Client: The target is a bacterial addiction module antidote protein of the HigA family: MSVIQPTHPGEILREEFLKPMGITPYRLAKDIGVPANRITAIIKEQRRISAETALLLSRYFGVSDSLWSNLQAHYNLEVAKDALGEKLKTIPTCQHQPPISHLTD

The starting nanobody is: EVQLVESGGGVVQPGGSLRLSCAASGFTIRDAFMSWVRQAPGKGPEWVSWIMRRRGYTFYADSVKGRFTISRDNSKNTLYLQMNSLRPEDTALYYCARDENFSFGGVPDYSSQGTLVTVSS

In silico complex, binder last:
């Protein structure tokens, strides 16, 4: 069993925000005006945080507008890296260079 | 009055270890999202590691995973970066930052001035 799994933003929402503040998923959903099953799916790590939901969460918890979006993007990238595995290493880096005539050093 | 003062940089041979410290004042480090960022000569800033407030979930750049460990001591209001198995490409100016955006080396709220780490054979 692998112990290396990317951290889903729903884990952070559940463990760093909802639980310590004593806020239920249903109260959160009501307060930010979204369906309750959206929040429960996120904290069960079964649903991504959309940009709209990210902004609502950021306003509600008084954090930066980009926090939740950045956490989601980081998770998406880590999952993609795991799925691609060794294939990612086979992709060559582009070798095109800018025109030499404007280079100064 | 927020200040971040780092220490622990220096010159080390490849394969060596260093521990960086970042003492915070003017705020409680347990309640903040903290990061380490490095900037190699002639390059842009590169996010190294990030730690969540309170429970302290940690995140690492691929280039340092398994070699570097971020941690904090809330009683000393201090953030740490333990760097093991150092390589020449780890040579950079290292600074700590308060980073409420999880910004991967973007513009943090506050940052330290930086401490130089040089890894050379």
């Amino acid at each position: 069993m692998s112990v290396i799994q990317p951290t889903h933003p729903g884990e952070i929402l559940r463990e760093e925000f909802l639980k310590p503040m004593g806020i239920t998923p249903y109260r959160l959903a009501k307060d930010i005006g979204v369906p309750a099953n959206r929040i429960t799916a996120i904290i069960k790590e079964q649903r991504r945080i959309s940009a709209e939901t990210a902004l609502l969460l950021s306003r509600y918890f008084g954090v930066s507008d980009s926090l939740w979006s950045n956490l989601q993007a980081h998770y998406n990238l880590e999952v993609a890296k795991d799925a691609l595995g060794e294939k990612l290493k086979t992709i060559p880096t582009c070798q095109h260079q800018p025109p030499i005539s404007h280079l100064t050093d | 009055e927020v200040q971040l003062v780092e220490s622990g940089g220096g010159v080390v041979q490849p394969g060596g270890s260093l521990r960086l410290s970042c003492a915070a004042s003017g705020f409680t480090i347990r309640d903040a999202f903290m990061s380490w960022v490095r900037q190699a000569p002639g390059k842009g800033p590169e996010w190294v590691s990030w730690i969540m407030r309170r429970r302290g979930y940690t995140f690492y750049a691929d280039s340092v995973k398994g070699r570097f460990t971020i941690s904090r001591d809330n009683s000393k209001n201090t953030l740490y970066l333990q760097m093991n198995s150092l390589r020449p490409e780890d040579t950079a100016l290292y600074y700590c930052a308060r980073d409420e955006n999880f910004s991967f080396g973007g513009v943090p709220d506050y940052s330290s001035q930086g401490t130089l780490v040089t890894v050379s054979s």

Consultant: All structures and binding effects here are computed rather than measured, so they may be mistaken.

Client: Numbering sequentially along each chain, the first binder edit is R54F. What happens?

Consultant: Arg54 has no contacts to describe, since the starting nanobody cannot be placed reliably. Predicted affinity rises, and this becomes the working design. Phe54 only grazes target Glu16, which hardly explains the gain.

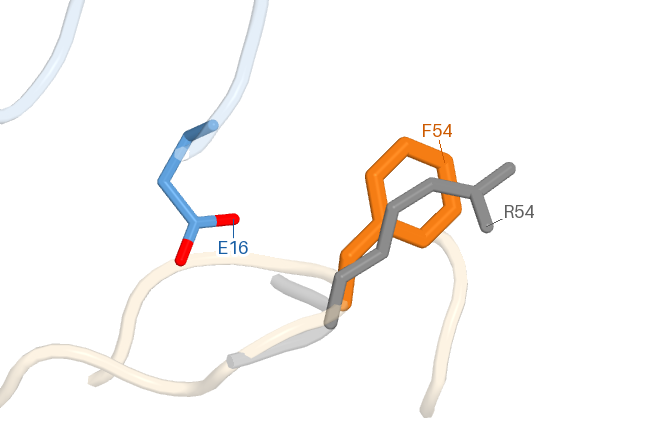
R54F beside target Glu16, with the old side chain gray, the new one orange and target residues blue. Dashes in these pictures mark polar contacts in a single prediction; the discussion ignores those that don't recur across predictions.

Client: What about F102Y with F104M?

Consultant: Both phenylalanines lie against target Asn70 and His74, with Phe102 also reaching Leu71, and Phe104 reaching Ala73 and Leu77. The result is a better predicted binder, so both edits stay. The pose shifts, putting Tyr102 against target Phe17, Val63 and Leu67, and Met104 against Leu67 and Leu71. Binder Phe54 and Arg55 gain contacts, while Phe33, Trp50 and Phe59 lose some. This hydrophobic patch may be better covered, though neither edit can take sole credit.

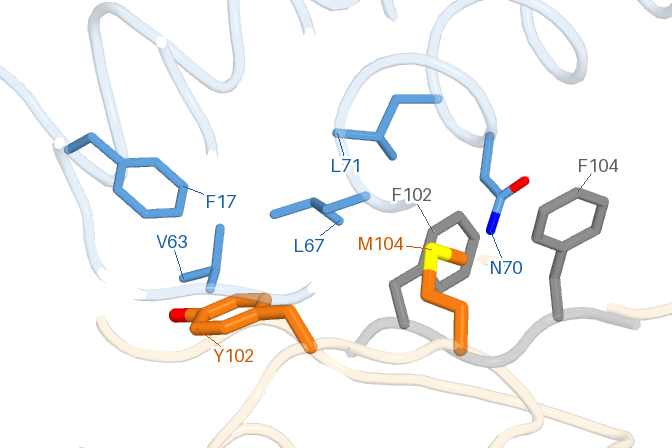
F102Y and F104M near target Phe17, Val63, Leu67 and Leu71, with the old binder overlaid on the new pose.

Client: How does F59E fare?

Consultant: Phe59 rests against target Ile12, Leu71 and His74. Predicted affinity falls sharply. No reliable pose remains, probably because a charge suits this largely nonpolar surface poorly.

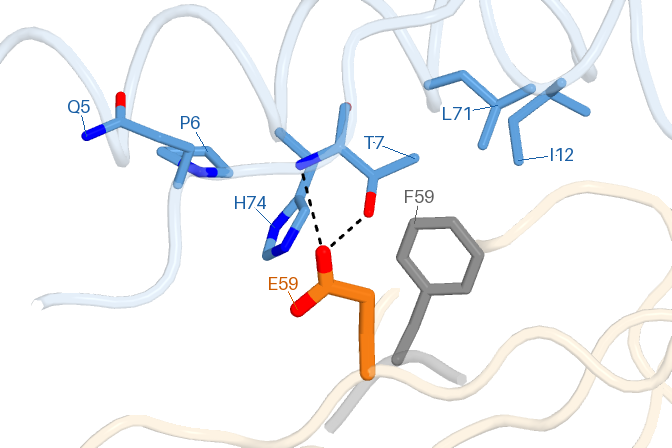
F59E with target Thr7, Ile12, Leu71 and His74.

Client: And M52F?

Consultant: Met52 touches target Glu16 and Leu71. This design is a better predicted binder and becomes the working design. Phe52 keeps both contacts and adds target Ile12, while binder Phe59 picks up target Thr7. The broad ring may fill the space more snugly.

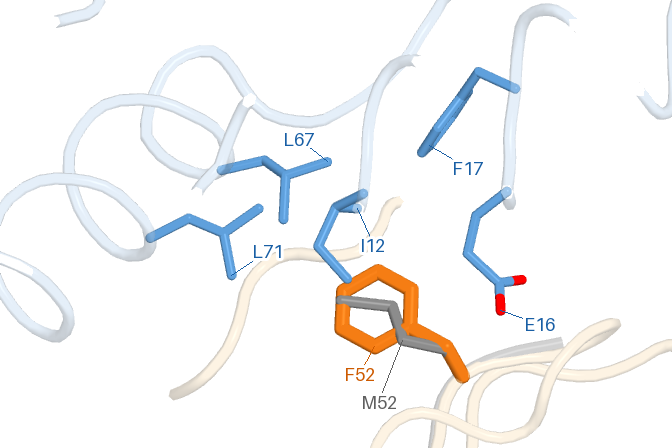
M52F among target Ile12, Glu16, Phe17, Leu67 and Leu71.

Client: What does M104I do?

Consultant: Met104 sits on target Leu67 and Leu71. Predicted affinity falls, so methionine stays. Ile104 merely brushes target Leu67 and Asn70, suggesting that a shorter, branched chain lacks the reach.

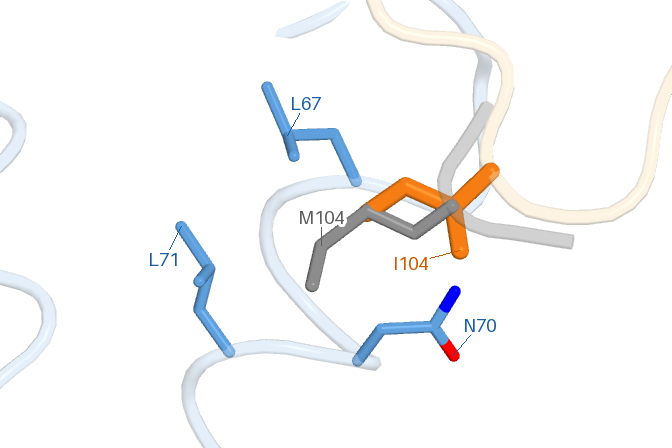
M104I beside target Leu67, Asn70 and Leu71.

Client: What if R55N and Y102H come together?

Consultant: Arg55 forms a salt bridge with target Glu15 and a backbone hydrogen bond to Glu16, and Tyr102 meets target Phe17, Val63 and Leu67. The pair makes a far poorer predicted binder. Asn55 keeps the Glu16 bond but trades the salt bridge for a hydrogen bond to Glu15's backbone, and His102 loses Phe17. Either loss could matter.

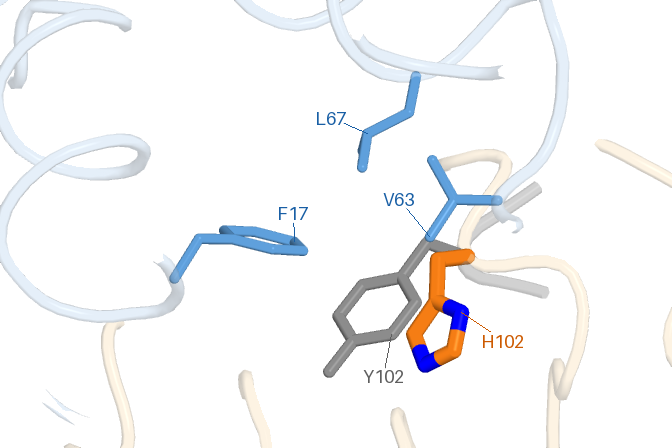
Y102H with target Phe17, Val63 and Leu67.

Client: How about F59R?

Consultant: Phe59 now spans target Thr7, Ile12, Leu71 and His74. Predicted affinity falls steeply. Arg59 holds only His74, with a hydrogen bond, and binder Phe52 loses target Leu71. Since both charges fare badly here, nonpolar coverage is probably what counts.

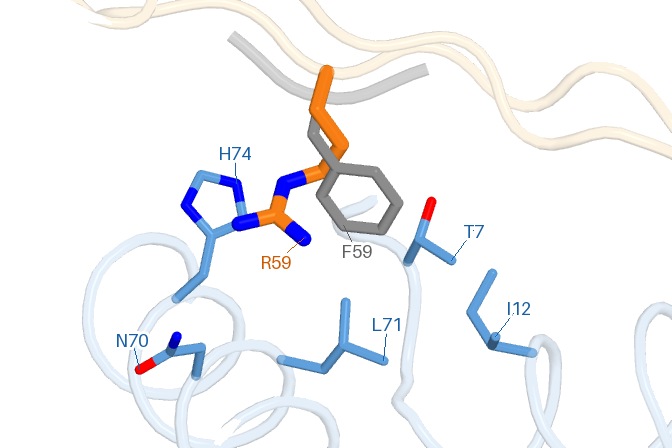
F59R near target Thr7, Ile12, Leu71 and His74.

Client: And F52R with R55N?

Consultant: Phe52 contacts target Ile12, Glu16 and Leu71, while Arg55 pairs with target Glu15. This is a much poorer predicted binder, and it cannot be placed with confidence. Putting charge in a hydrophobic site and removing a salt bridge could both contribute.

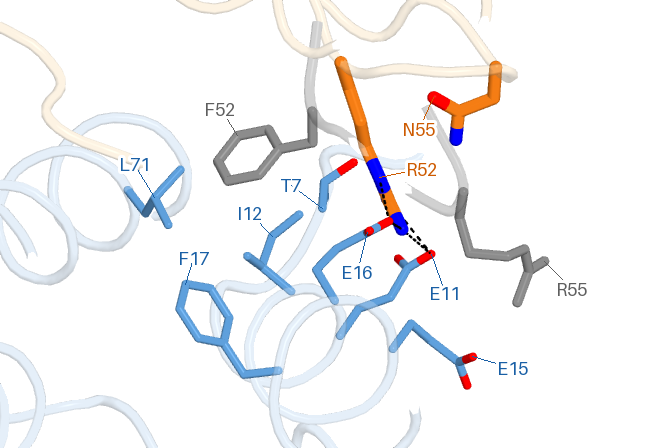
F52R and R55N among target Ile12, Glu15, Glu16 and Leu71.

Client: What comes of N101V?

Consultant: Asn101 shares a backbone-to-backbone hydrogen bond with target Ser64. Predicted affinity is about level, so asparagine stays. Val101 keeps that bond, which needs no particular side chain, and adds contact with target Val63. Binder Phe54 loses its backbone bond to target Glu16, perhaps offsetting the addition.

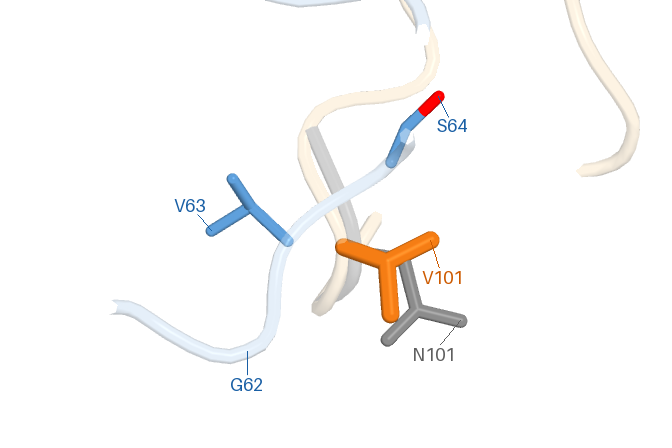
N101V beside target Gly62, Val63 and Ser64.

Client: What about F59Y?

Consultant: Phe59 covers target Thr7, Ile12, Leu71 and His74. The design is a comparable predicted binder, and Phe59 is retained. Tyr59 touches just Leu71 and His74, so an aromatic ring over those two may be enough.

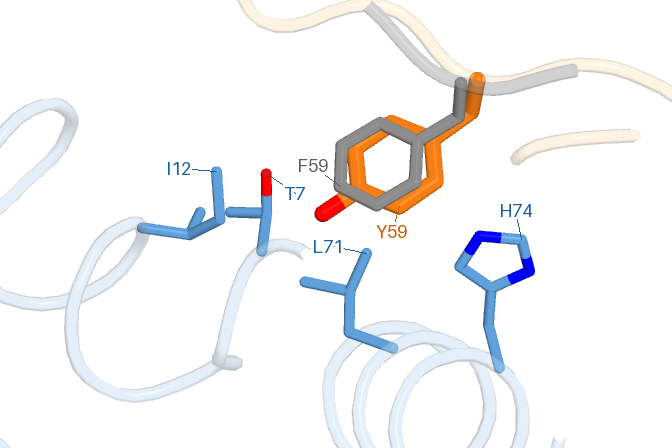
F59Y with target Thr7, Ile12, Leu71 and His74.

Client: How do F52H and R53Y fare together?

Consultant: Phe52 lies against target Ile12, Glu16 and Leu71, and Arg53's backbone bonds to that same glutamate. Predicted affinity falls a long way, with no dependable pose. The smaller, more polar histidine may suit the site poorly, but Tyr53 could also be responsible.

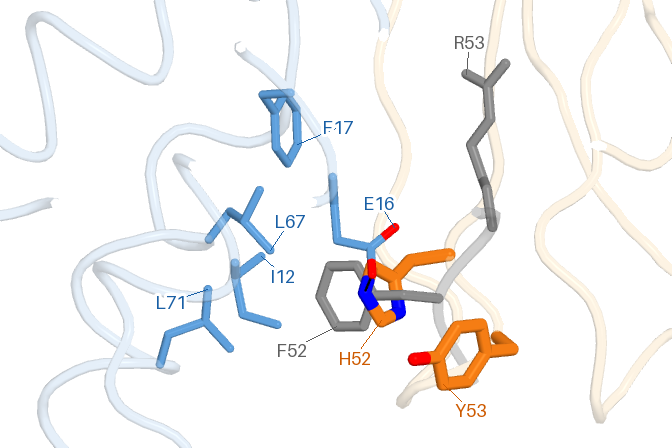
F52H and R53Y near target Ile12, Glu16, Phe17 and Leu71.

Client: And R55K with G105Y?

Consultant: Arg55 has its salt bridge to target Glu15 and backbone bond to Glu16, while Gly105 makes no lasting contact. Predicted affinity rises, and both edits join the working design. Lys55 keeps both interactions and also nestles against Glu15, while Tyr105 reaches target Asn70. Extra packing with the charge preserved is the likely reason, though each edit's share is unknown.

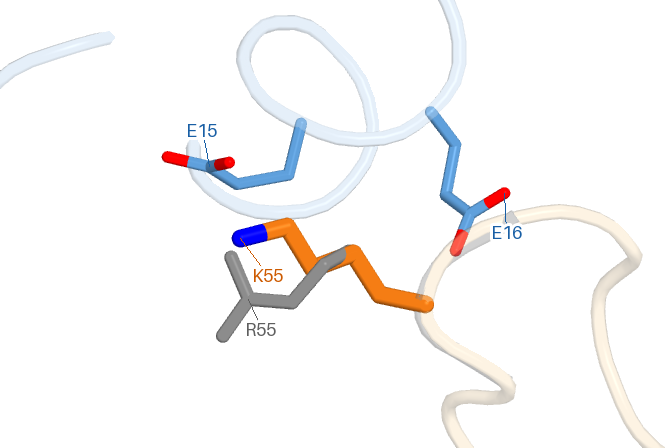
R55K beside target Glu15 and Glu16.

Client: What does S103K do?

Consultant: Ser103 skims target Ser64, Ser66 and Asn70. Predicted affinity hardly moves, so serine stays. Lys103 leans on Ser64, a contact that apparently adds little.

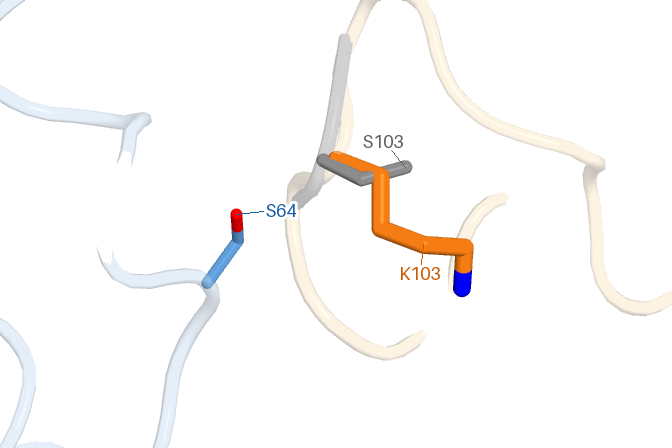
S103K beside target Ser64.

Client: How about Y102F?

Consultant: Tyr102 sits against target Phe17, Val63 and Leu67. Removing its hydroxyl gives a far poorer predicted binder. Phe102 returns to target Asn70, Leu71 and His74, with a backbone bond to Asn70. Binder Asn101 swaps its hydrogen bond to target Ser64 for simple contact, and binder Phe54 and Lys65 lose packing against target Glu16 and Glu78, respectively. The hydroxyl seems to favor the working design's pose, although no hydrogen bond from it appears to explain why.

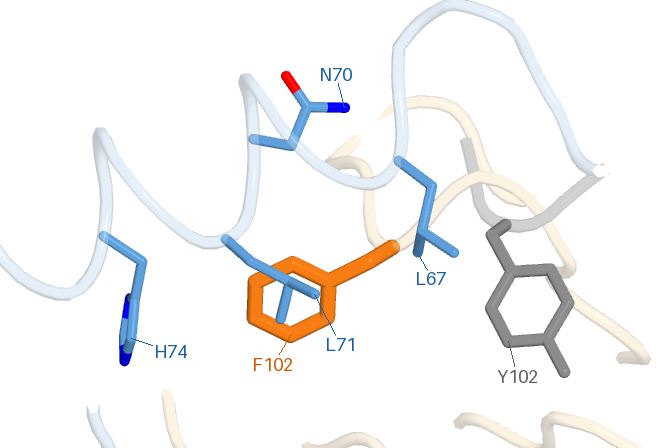
Y102F near target Leu67, Asn70, Leu71 and His74, with the old binder overlaid on the new pose.

Client: What happens with F52M and Y105M?

Consultant: Phe52 touches target Ile12, Glu16 and Leu71, and Tyr105 touches target Asn70. Predicted affinity falls. Met52 reaches the same residues as the ring, but Met105 finds no steady partner, and binder Lys65 loses packing against target Glu78. Losing either ring could loosen the fit.

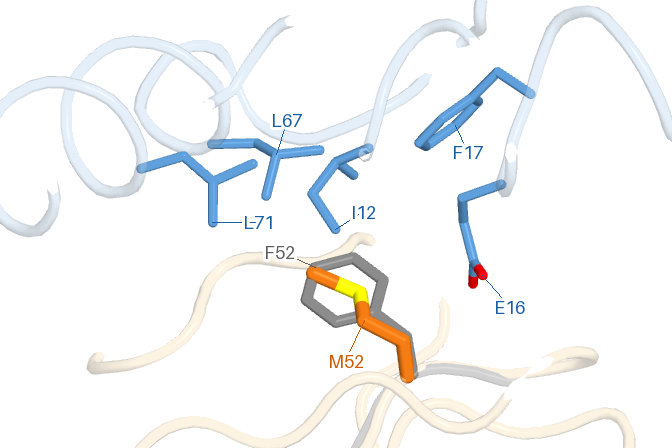
F52M among target Ile12, Glu16, Phe17, Leu67 and Leu71.

Client: And D31T with R53K?

Consultant: Asp31 has no stable contact, and Arg53 now only brushes target Glu16. Predicted affinity is essentially unchanged, and neither edit is kept. Thr31 also lacks a partner, while Lys53 makes a backbone bond to Glu16. Both side chains seem peripheral.

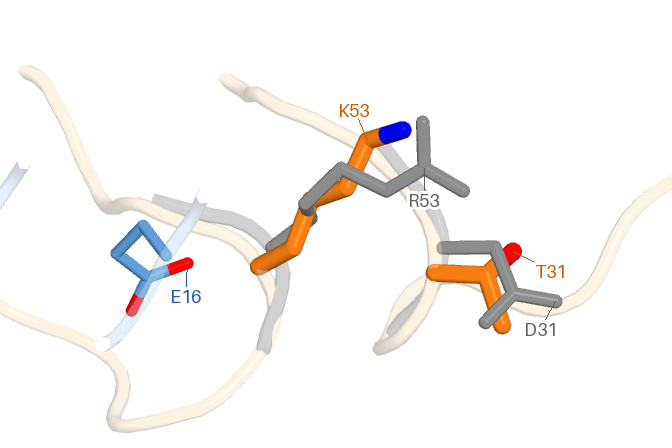
R53K and D31T with target Glu16.

Client: What about F54Y with Y102W?

Consultant: Phe54 rests on target Glu16 and Pro20, and Tyr102 on target Phe17, Val63 and Leu67. This design is a poorer predicted binder. Trp102 keeps the same partners, but Tyr54 retains only Pro20, and binder Tyr57 and Lys65 lose packing against target Thr7 and Glu78, respectively. The added bulk may nudge neighboring contacts apart.

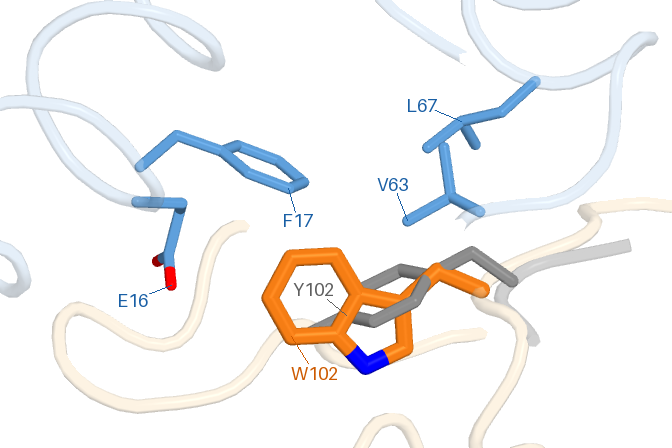
Y102W near target Glu16, Phe17, Val63 and Leu67.

Client: Which design comes out best overall?

Consultant: The working design, carrying M52F, R54F, R55K, F102Y, F104M and G105Y, is a far better predicted binder than the start, with a confidently modelled interface. Its sequence is: EVQLVESGGGVVQPGGSLRLSCAASGFTIRDAFMSWVRQAPGKGPEWVSWIFRFKGYTFYADSVKGRFTISRDNSKNTLYLQMNSLRPEDTALYYCARDENYSMYGVPDYSSQGTLVTVSS

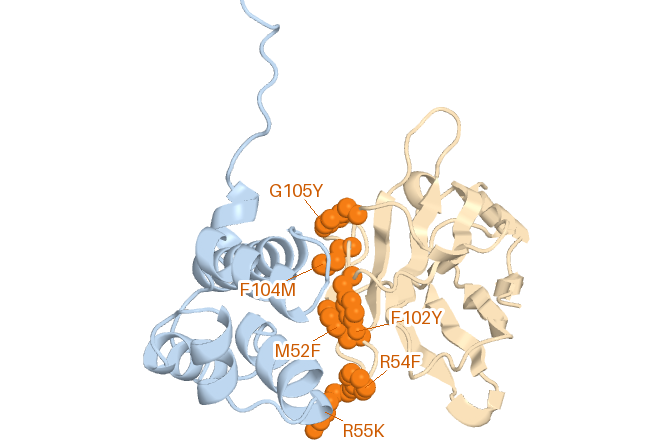
The final complex, with the target pale blue, the binder pale orange and side chains that differ from the start as orange spheres.

Client: So what does this target want from a binder?

Consultant: The predictions favor aromatic and nonpolar side chains over its hydrophobic, mostly helical face. That means Phe52 and a phenylalanine or tyrosine at 59 around target Ile12 and Leu71, the long Met104 across target Leu67 and Leu71, and specifically tyrosine at 102 against target Phe17, Val63 and Leu67. Phe54 and Tyr105 extend the coverage to target Pro20 and Asn70, respectively.

Around that core, they favor complementary polar groups, such as a positive residue at 55 facing target Glu15. In the final model, binder Tyr57 also hydrogen-bonds to target Glu11, and binder Asp62 and Lys65 form salt bridges with target Lys81 and Glu78, though no edit tests these.

They disfavor charge at 59, isoleucine at 104 and phenylalanine at 102. Polar residues at 52, asparagine at 55, and histidine or tryptophan at 102 also look unfavorable, but that evidence comes only from paired edits.